The target is a DUF2442 domain-containing protein from Burkholderiales.

Target sequence: MPIKARPFGCQEQFDWGADIHSVSYDGRLSIRVLRNRNRDDGIEVTFSQIDGFRLLDEVPLAEYWIAEDFPSGYPVLEVFDGGWAKEETARLGYTEQQREWMIVTAGACVSVFSKHEPEIHDAVWPAKV

The starting design is a 65-residue minibinder: MKKKYRSVKLENAELIEEGEDYEIYELPPGSEIEVFLGDIKYKLEISVFPGEEKIIIRIRAEEIN

Modelled complex:
Amino acid sequence: MPIKARPFGCQEQFDWGADIHSVSYDGRLSIRVLRNRNRDDGIEVTFSQIDGFRLLDEVPLAEYWIAEDFPSGYPVLEVFDGGWAKEETARLGYTEQQREWMIVTAGACVSVFSKHEPEIHDAVWPAKV
Amino acid sequence: MKKKYRSVKLENAELIEEGEDYEIYELPPGSEIEVFLGDIKYKLEISVFPGEEKIIIRIRAEEIN
Repeated sequence: MPIKARPFGCQEQFDWGADIHSVSYDGRLSIRVLRNRNRDDGIEVTFSQIDGFRLLDEVPLAEYWIAEDFPSGYPVLEVFDGGWAKEETARLGYTEQQREWMIVTAGACVSVFSKHEPEIHDAVWPAKV
Repeated sequence: MKKKYRSVKLENAELIEEGEDYEIYELPPGSEIEVFLGDIKYKLEISVFPGEEKIIIRIRAEEIN
């Protein structure tokens, strides 16, 4: 079944060069997304509480991208069908009703289980490497 | 332009399971985890499940050649 998701909190579409700068967890989850790997600005997506997150270090599978209404280019999505929740339910029996969020770039993505909406704001920081 | 890479900072982690292309670690509750953008020698899947008694981390890696 294809993933079904809708944009949340950021109406700007990022280009193909966008990438995940960093992911930090210290009781709160913070995800920094560069508008482009050559820039020093982007968005910071913060979850006050999570039940899990997954970083995939590659372009998402084609079946995700061919979903009828997949909102390409938007960095933050709420997933309401399919996605990581479905995979983990099949693998580990994880069946709690969770809100699932996805932070997406062409080169990597982060899936998040959280009952709370993330906070999103513009930020500036040096690009690593 | 230099390619960015990712690294994972795991302090006080205990390896509790290891397979062909994956490792599973256990960390105390309240541990900090950071993953940084950087050059990637591996395609990574990092899954983190915090809990009341421990944090479970699953890392899968495939070497890029």

The site centres on two target strands, Asp19 to Tyr25 and Asp51 to Asp57, with helical Trp84 and Glu88 nearby. At the start, binder strand 4 pairs with the first through backbone hydrogen bonds, and binder strand 5 pairs with the second. All structures, and every verdict on whether binding rises, falls or holds, are computed rather than measured. Each variant is built on and compared with the current lead, initially the starting design.

Following I40K+I46W+R58D, the binder is predicted to bind the target less tightly. In the current lead, Ile40 rests against target Asp57, Ile46 pairs with the backbone of target Leu55, and Arg58 forms a salt bridge with target Glu88. The variant cannot be placed reliably. Tryptophan may crowd the strand pairing, and aspartate may repel Glu88, but their effects are not separable.

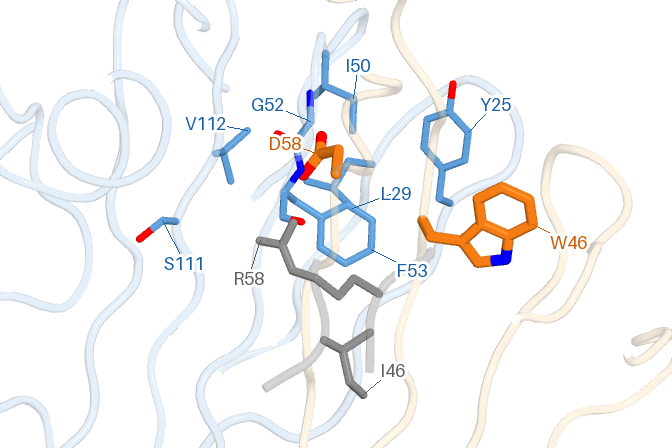
R58D and I46W laid onto the earlier pose, near target Tyr25, Leu29 and Phe53, with old side chains gray, new ones orange and target residues blue. The close-ups each come from a single predicted structure, whose polar contacts are dashed; a bond that most other predictions lack is treated as absent in the text.

V48I is likely a setback for binding. Binder Val48 lies against target Phe53 and shares a backbone hydrogen bond with it, whereas the isoleucine variant has no dependable pose. Isoleucine adds just one methylene group, which suggests that this spot has little spare room.

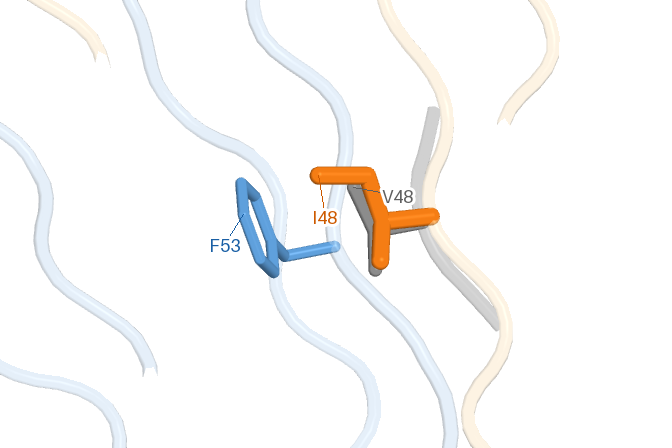
V48I beside target Phe53.

Following E34Q+L44H+S47W, predicted binding is reduced. Binder Leu44 pairs with the backbone of target Asp57, while Glu34 only grazes target Val23 and Ser24, and Ser47 brushes target Phe53, Arg54 and Trp84. The new contacts are uncertain. A polar histidine or a bulky tryptophan could unsettle strand 5.

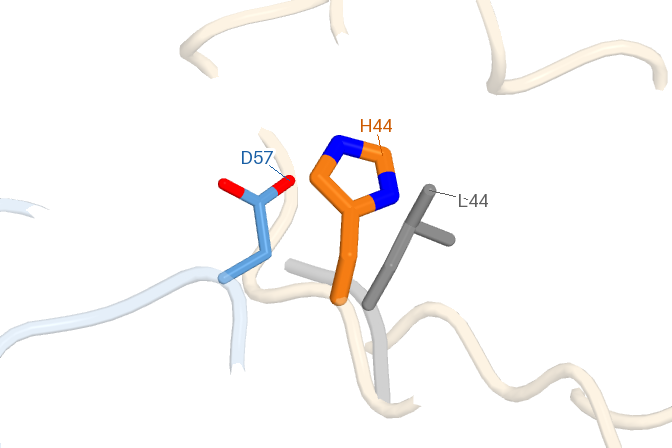
L44H laid onto the earlier pose, with target Asp57.

Bearing I33S+I40L+R60V, the binder is expected to bind less strongly. Binder Ile33 meets target Tyr25 through both backbone and side chain, Ile40 touches target Asp57, and Arg60 sits near the like charge of target Arg91. No trustworthy pose emerges for the variant. The nonpolar surface lost with serine may outweigh any relief from removing the arginine.

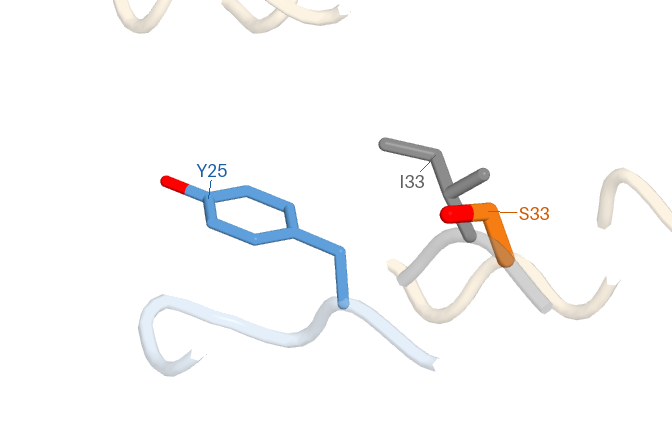
I33S beside target Tyr25.

Think of G38P+F49W+P50V as a predicted upgrade to binding. Binder Val50 keeps proline's contacts with target Tyr25 and Ile50 and adds packing and a backbone hydrogen bond with target Asp51. Unlike proline, valine has a backbone NH, so it plausibly extends the strand pairing. Binder Trp49 lies against target Trp84 as phenylalanine did, and loop residue Pro38 grazes target His21, where glycine had no steady contact.

The pose also shifts: binder Phe36 gains packing on His21, while Leu37 trades its packing there for target Leu55. No single replacement can take the credit, and all three pass into the current lead.

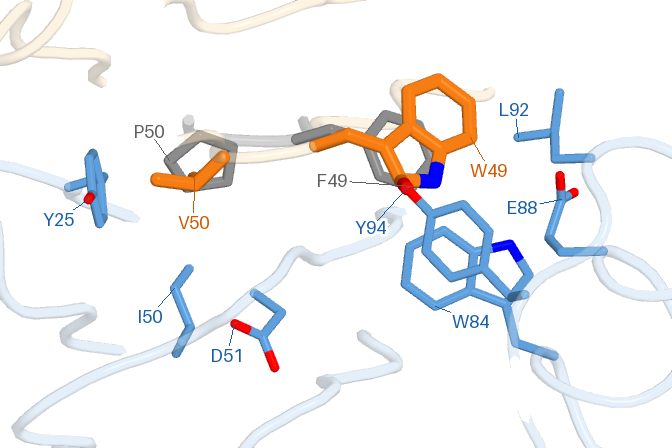
P50V and F49W with target Tyr25, Ile50, Asp51 and Trp84.

As a result of E34I+F36R+L44I, computed affinity decreases sharply. In the current lead, Glu34 skims target Val23 and Ser24, Phe36 covers target His21 and Ser22, and Leu44 bonds to the backbone of target Asp57. Both pairing strands change at once, and without a reliable pose the cause stays open.

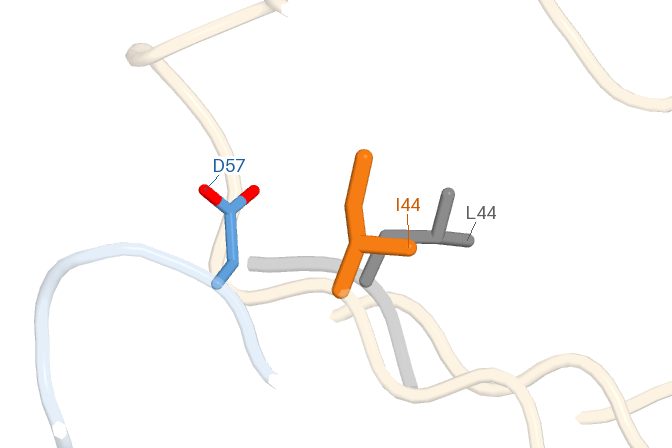
L44I beside target Asp57.

Following E34R+Y42E+R58P, the binder is predicted to bind far less tightly. Binder Glu34 and Tyr42 touch the target only lightly, the latter at Asp57, and Arg58 lies near target Arg91. The variant's placement is unresolved. Glutamate may repel Asp57, and proline may disrupt the binder's own strand 6.

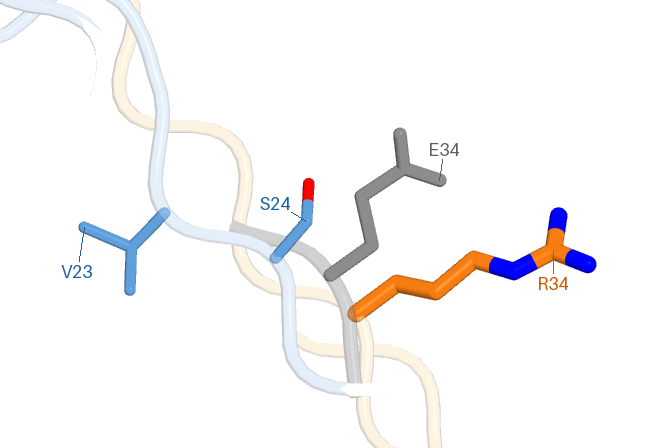
E34R laid onto the earlier pose, with target Val23 and Ser24.

I57A is likely an improvement in binding. Neither isoleucine nor alanine at this position in binder strand 6 makes steady contact with the target, and the only change seen elsewhere is that binder Ile33 stops packing against target Tyr25. The contacts do not explain the gain. Ala57 joins the current lead.

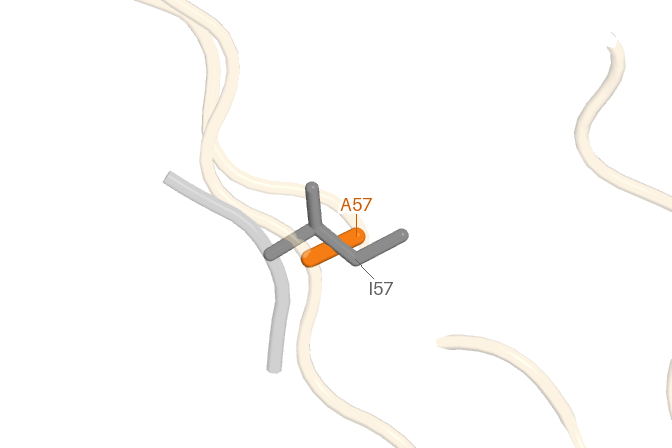
I57A, with no target residue close enough to draw.

Following M1I+L37Y+W49I, modelled binding is essentially unaltered. Binder position 1 stays off the interface. Tyr37 keeps leucine's contacts with target Ile20 and His21, loses Leu55, reaches Lys128 and hydrogen-bonds to Asp19. Binder Ile49 still meets target Trp84 and adds Leu92. Meanwhile, binder Val35 and Phe36 lose packing on target Leu55 and His21, respectively. Gains and losses may cancel, and the variant is not kept.

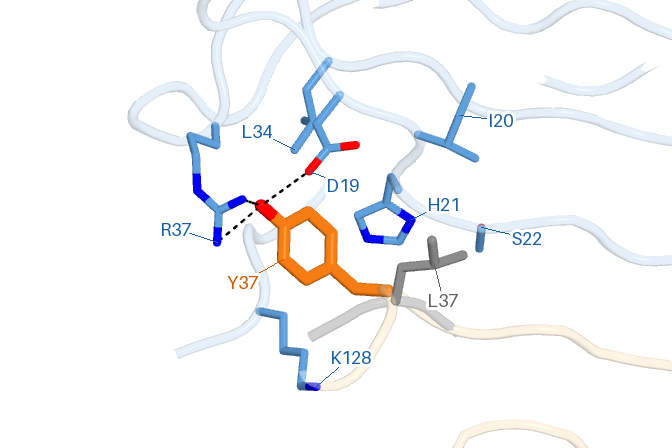
L37Y with target Asp19, Ile20, His21 and Lys128.

Bearing F36N+L44I+I46T, the binder is expected to bind less strongly. Binder Asn36 only brushes target His21 and Ser22, which phenylalanine covered. Positions 44 and 46 keep their backbone bonds to target Asp57 and Leu55, but Thr46 loses isoleucine's packing on Leu55. Binder Glu45 gains contact with target Arg54. Since those backbone bonds survive, lost nonpolar packing is a plausible cause.

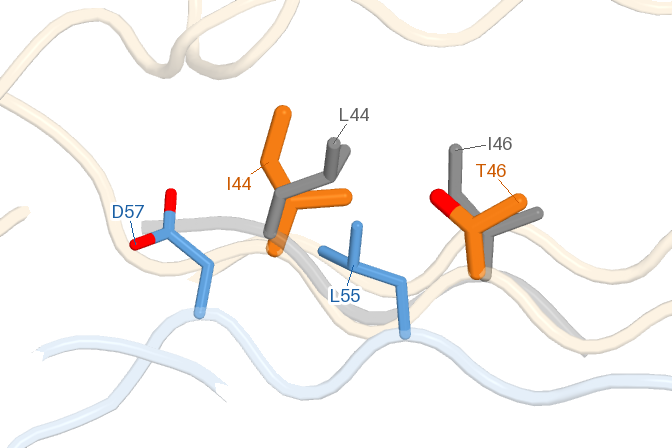
L44I and I46T with target Leu55 and Asp57.

Think of R6F+V35A+L44M as a predicted downgrade. Binder Phe6 reaches from a loop to target Leu55 and Asp57, where arginine had no steady contact, and Met44 retains a hydrogen bond to Asp57. Binder Ala35 still pairs with target Val23 but loses valine's contact with Leu55. Binder Phe36 also leaves target His21, while Glu45 gains target Arg54. The new contacts apparently fail to offset thinner packing along strand 4.

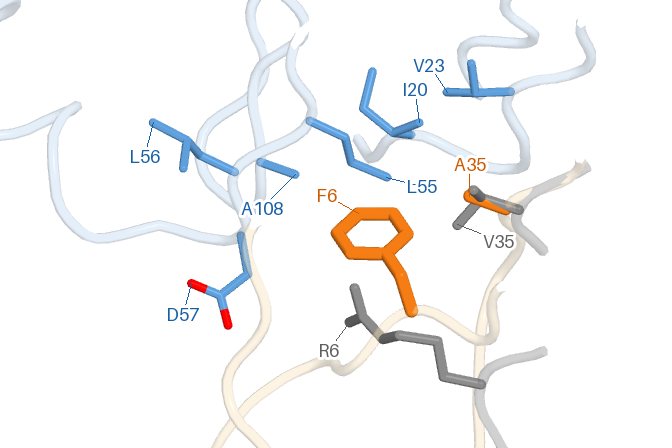
V35A and R6F with target Ile20, Val23, Leu55 and Asp57.

As a result of I33E, computed affinity falls steeply. The backbone bond to target Tyr25 persists, and binder Glu45 gains target Arg54, but target His21 loses both its packing with binder Phe36 and its backbone bond with Leu37. A carboxylate probably suits these aromatic surroundings poorly, and the disturbance seems to run along strand 4.

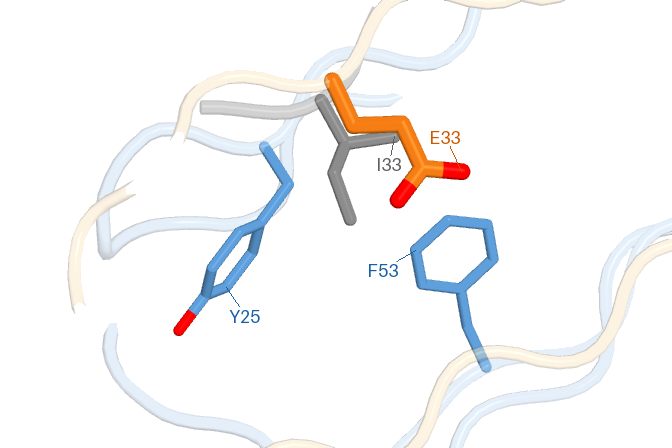
I33E with target Tyr25 and Phe53.

Following E32P+Y42E+V48I, the binder is predicted to bind much less tightly. In the current lead, Glu32 lies against target Asp26, Tyr42 grazes target Asp57, and Val48 pairs with target Phe53. The variant yields no credible pose. V48I is already unfavourable alone, and a rigid proline or a new acid near Asp57 may add to the cost.

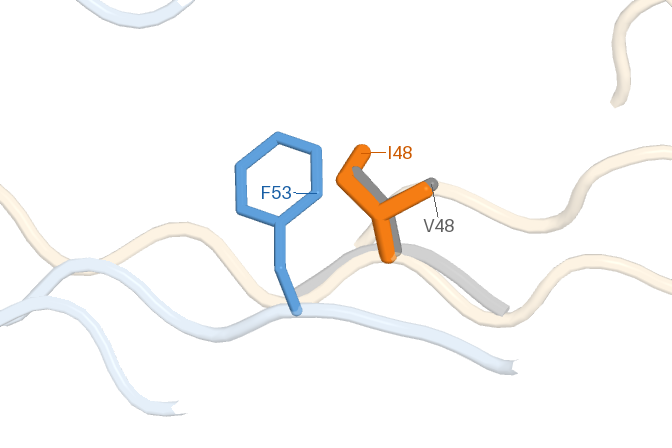
V48I with target Phe53.

I33V+Y42R+W49P is likely a major setback for binding. The binder adopts a different pose: position 33 pairs with target Leu55 instead of Tyr25, position 42 skims target Tyr25 instead of Asp57, and position 49 leaves target Trp84 to graze Lys128. Proline may break the geometry of strand 5, though it is not tested alone.

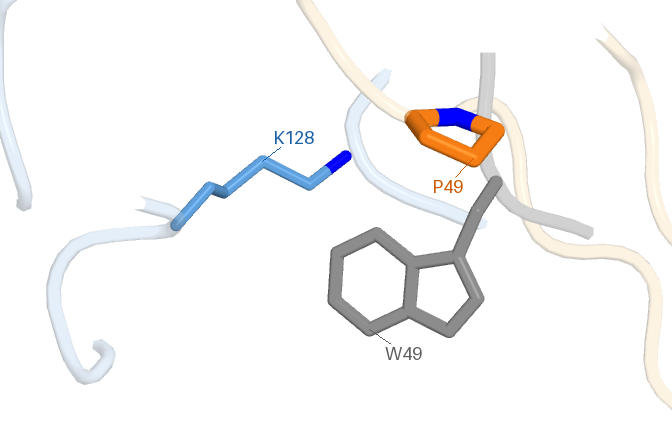
W49P with target Lys128, the old binder laid onto the new pose.

Following E32K+F36D+S47I, predicted binding is enhanced. Binder Lys32 stays against target Asp26, replacing a like charge with an opposite one. Asp36 exchanges phenylalanine's packing on target His21 and Ser22 for a salt bridge with target Lys128. Ile47, a good strand former, rests on target Arg54 and Trp84, where serine offered little. Binder Val35 loses contact with target Leu55. The variant becomes the current lead.

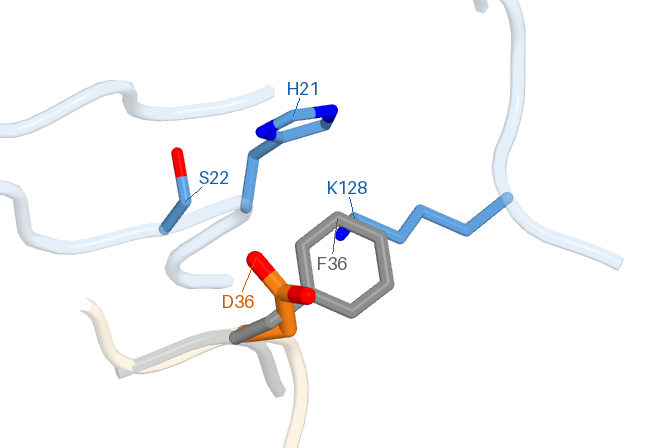
F36D with target His21, Ser22 and Lys128.

Bearing D36F, the binder is expected to bind with about the same strength. The restored phenylalanine gives up the salt bridge to target Lys128 and settles on target Ser22. This even trade suggests that the preceding gain comes mainly from E32K, S47I or both. The current lead keeps Asp36.

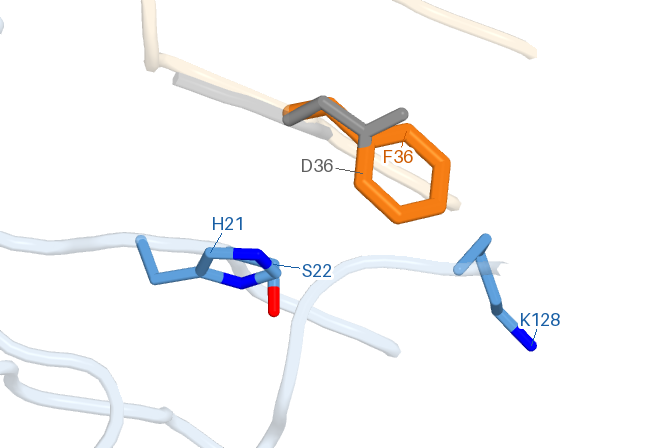
D36F with target His21, Ser22 and Lys128.

Think of K32R+E34L+V48Y as a large predicted downgrade. In the current lead, Lys32 touches target Asp26, Glu34 brushes target Val23 and Ser24, and Val48 fits against target Phe53. The variant cannot be positioned with confidence. Arginine preserves the charge, while tyrosine could overfill a spot where even isoleucine fares poorly.

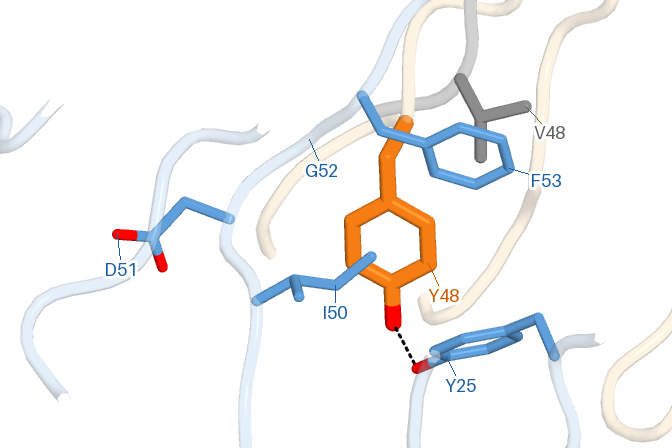
V48Y with target Tyr25, Ile50, Gly52 and Phe53.

As a result of S31F+E34L+I46D, computed affinity drops markedly. Binder Ser31 only skims target Tyr25, and Glu34 is similarly peripheral, but Ile46 both pairs with and packs against target Leu55. No reliable new contacts can be assigned. Aspartate, a poor strand former that would put a charge beside that leucine, is the likeliest suspect.

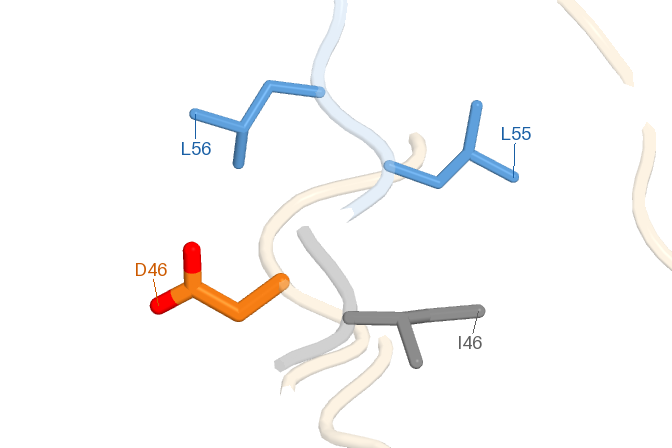
I46D with target Leu55 and Leu56.

Following P38K, the binder is predicted to bind about as tightly as the current lead. Binder Pro38 has no steady target contact here, and lysine only grazes target His21, Arg37 and Ala127. This loop position seems to contribute little either way, and proline stays.

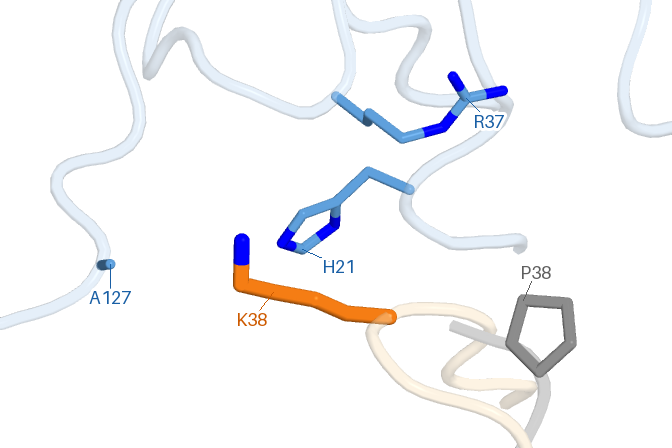
P38K with target His21, Arg37 and Ala127, the old binder laid onto the new pose.

The best design overall carries E32K+F36D+G38P+S47I+F49W+P50V+I57A. It is predicted to bind far better than the starting design, and its interface is modelled with confidence.

Final sequence: MKKKYRSVKLENAELIEEGEDYEIYELPPGSKIEVDLPDIKYKLEIIVWVGEEKIIARIRAEEIN

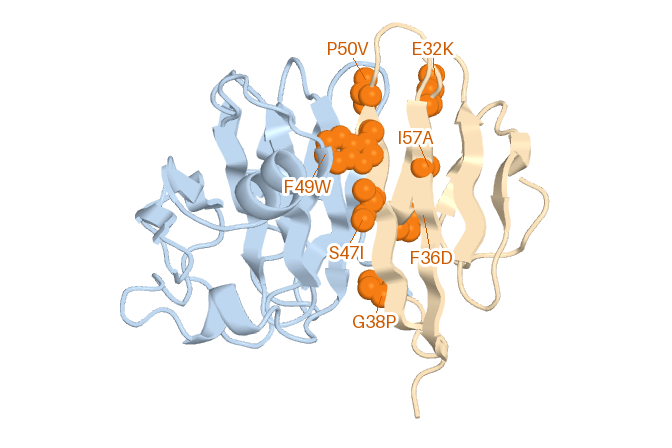
The whole final complex, with the target pale blue, the binder pale orange and side chains that differ from the start as orange spheres.

The predictions favour a binder that pairs with both target strands. Binder Ile33, Val35 and Leu37 make backbone bonds to target Tyr25, Val23 and His21, while binder Ile46, Val48 and Val50 do the same with target Leu55, Phe53 and Asp51. Nonpolar, mostly beta-branched side chains suit these positions. The clearest evidence is for isoleucine over glutamate at 33 and valine over isoleucine at 48; the rest is inferred from combined replacements.

Around this core, the predictions favour nonpolar side chains at binder positions 47 and 49 against target Trp84, with Trp49 also reaching target Glu88 and Phe113, and lysine at 32 beside target Asp26. Binder position 36 accepts aspartate or phenylalanine, and 38 accepts proline or lysine. Alanine is preferred to isoleucine at 57 for reasons the contacts do not reveal. The changes to avoid in the binder are an acid at 33 and extra bulk at 48 and, less certainly, polar or oversized residues at 46, a smaller side chain at 35, and proline within strands 5 and 6.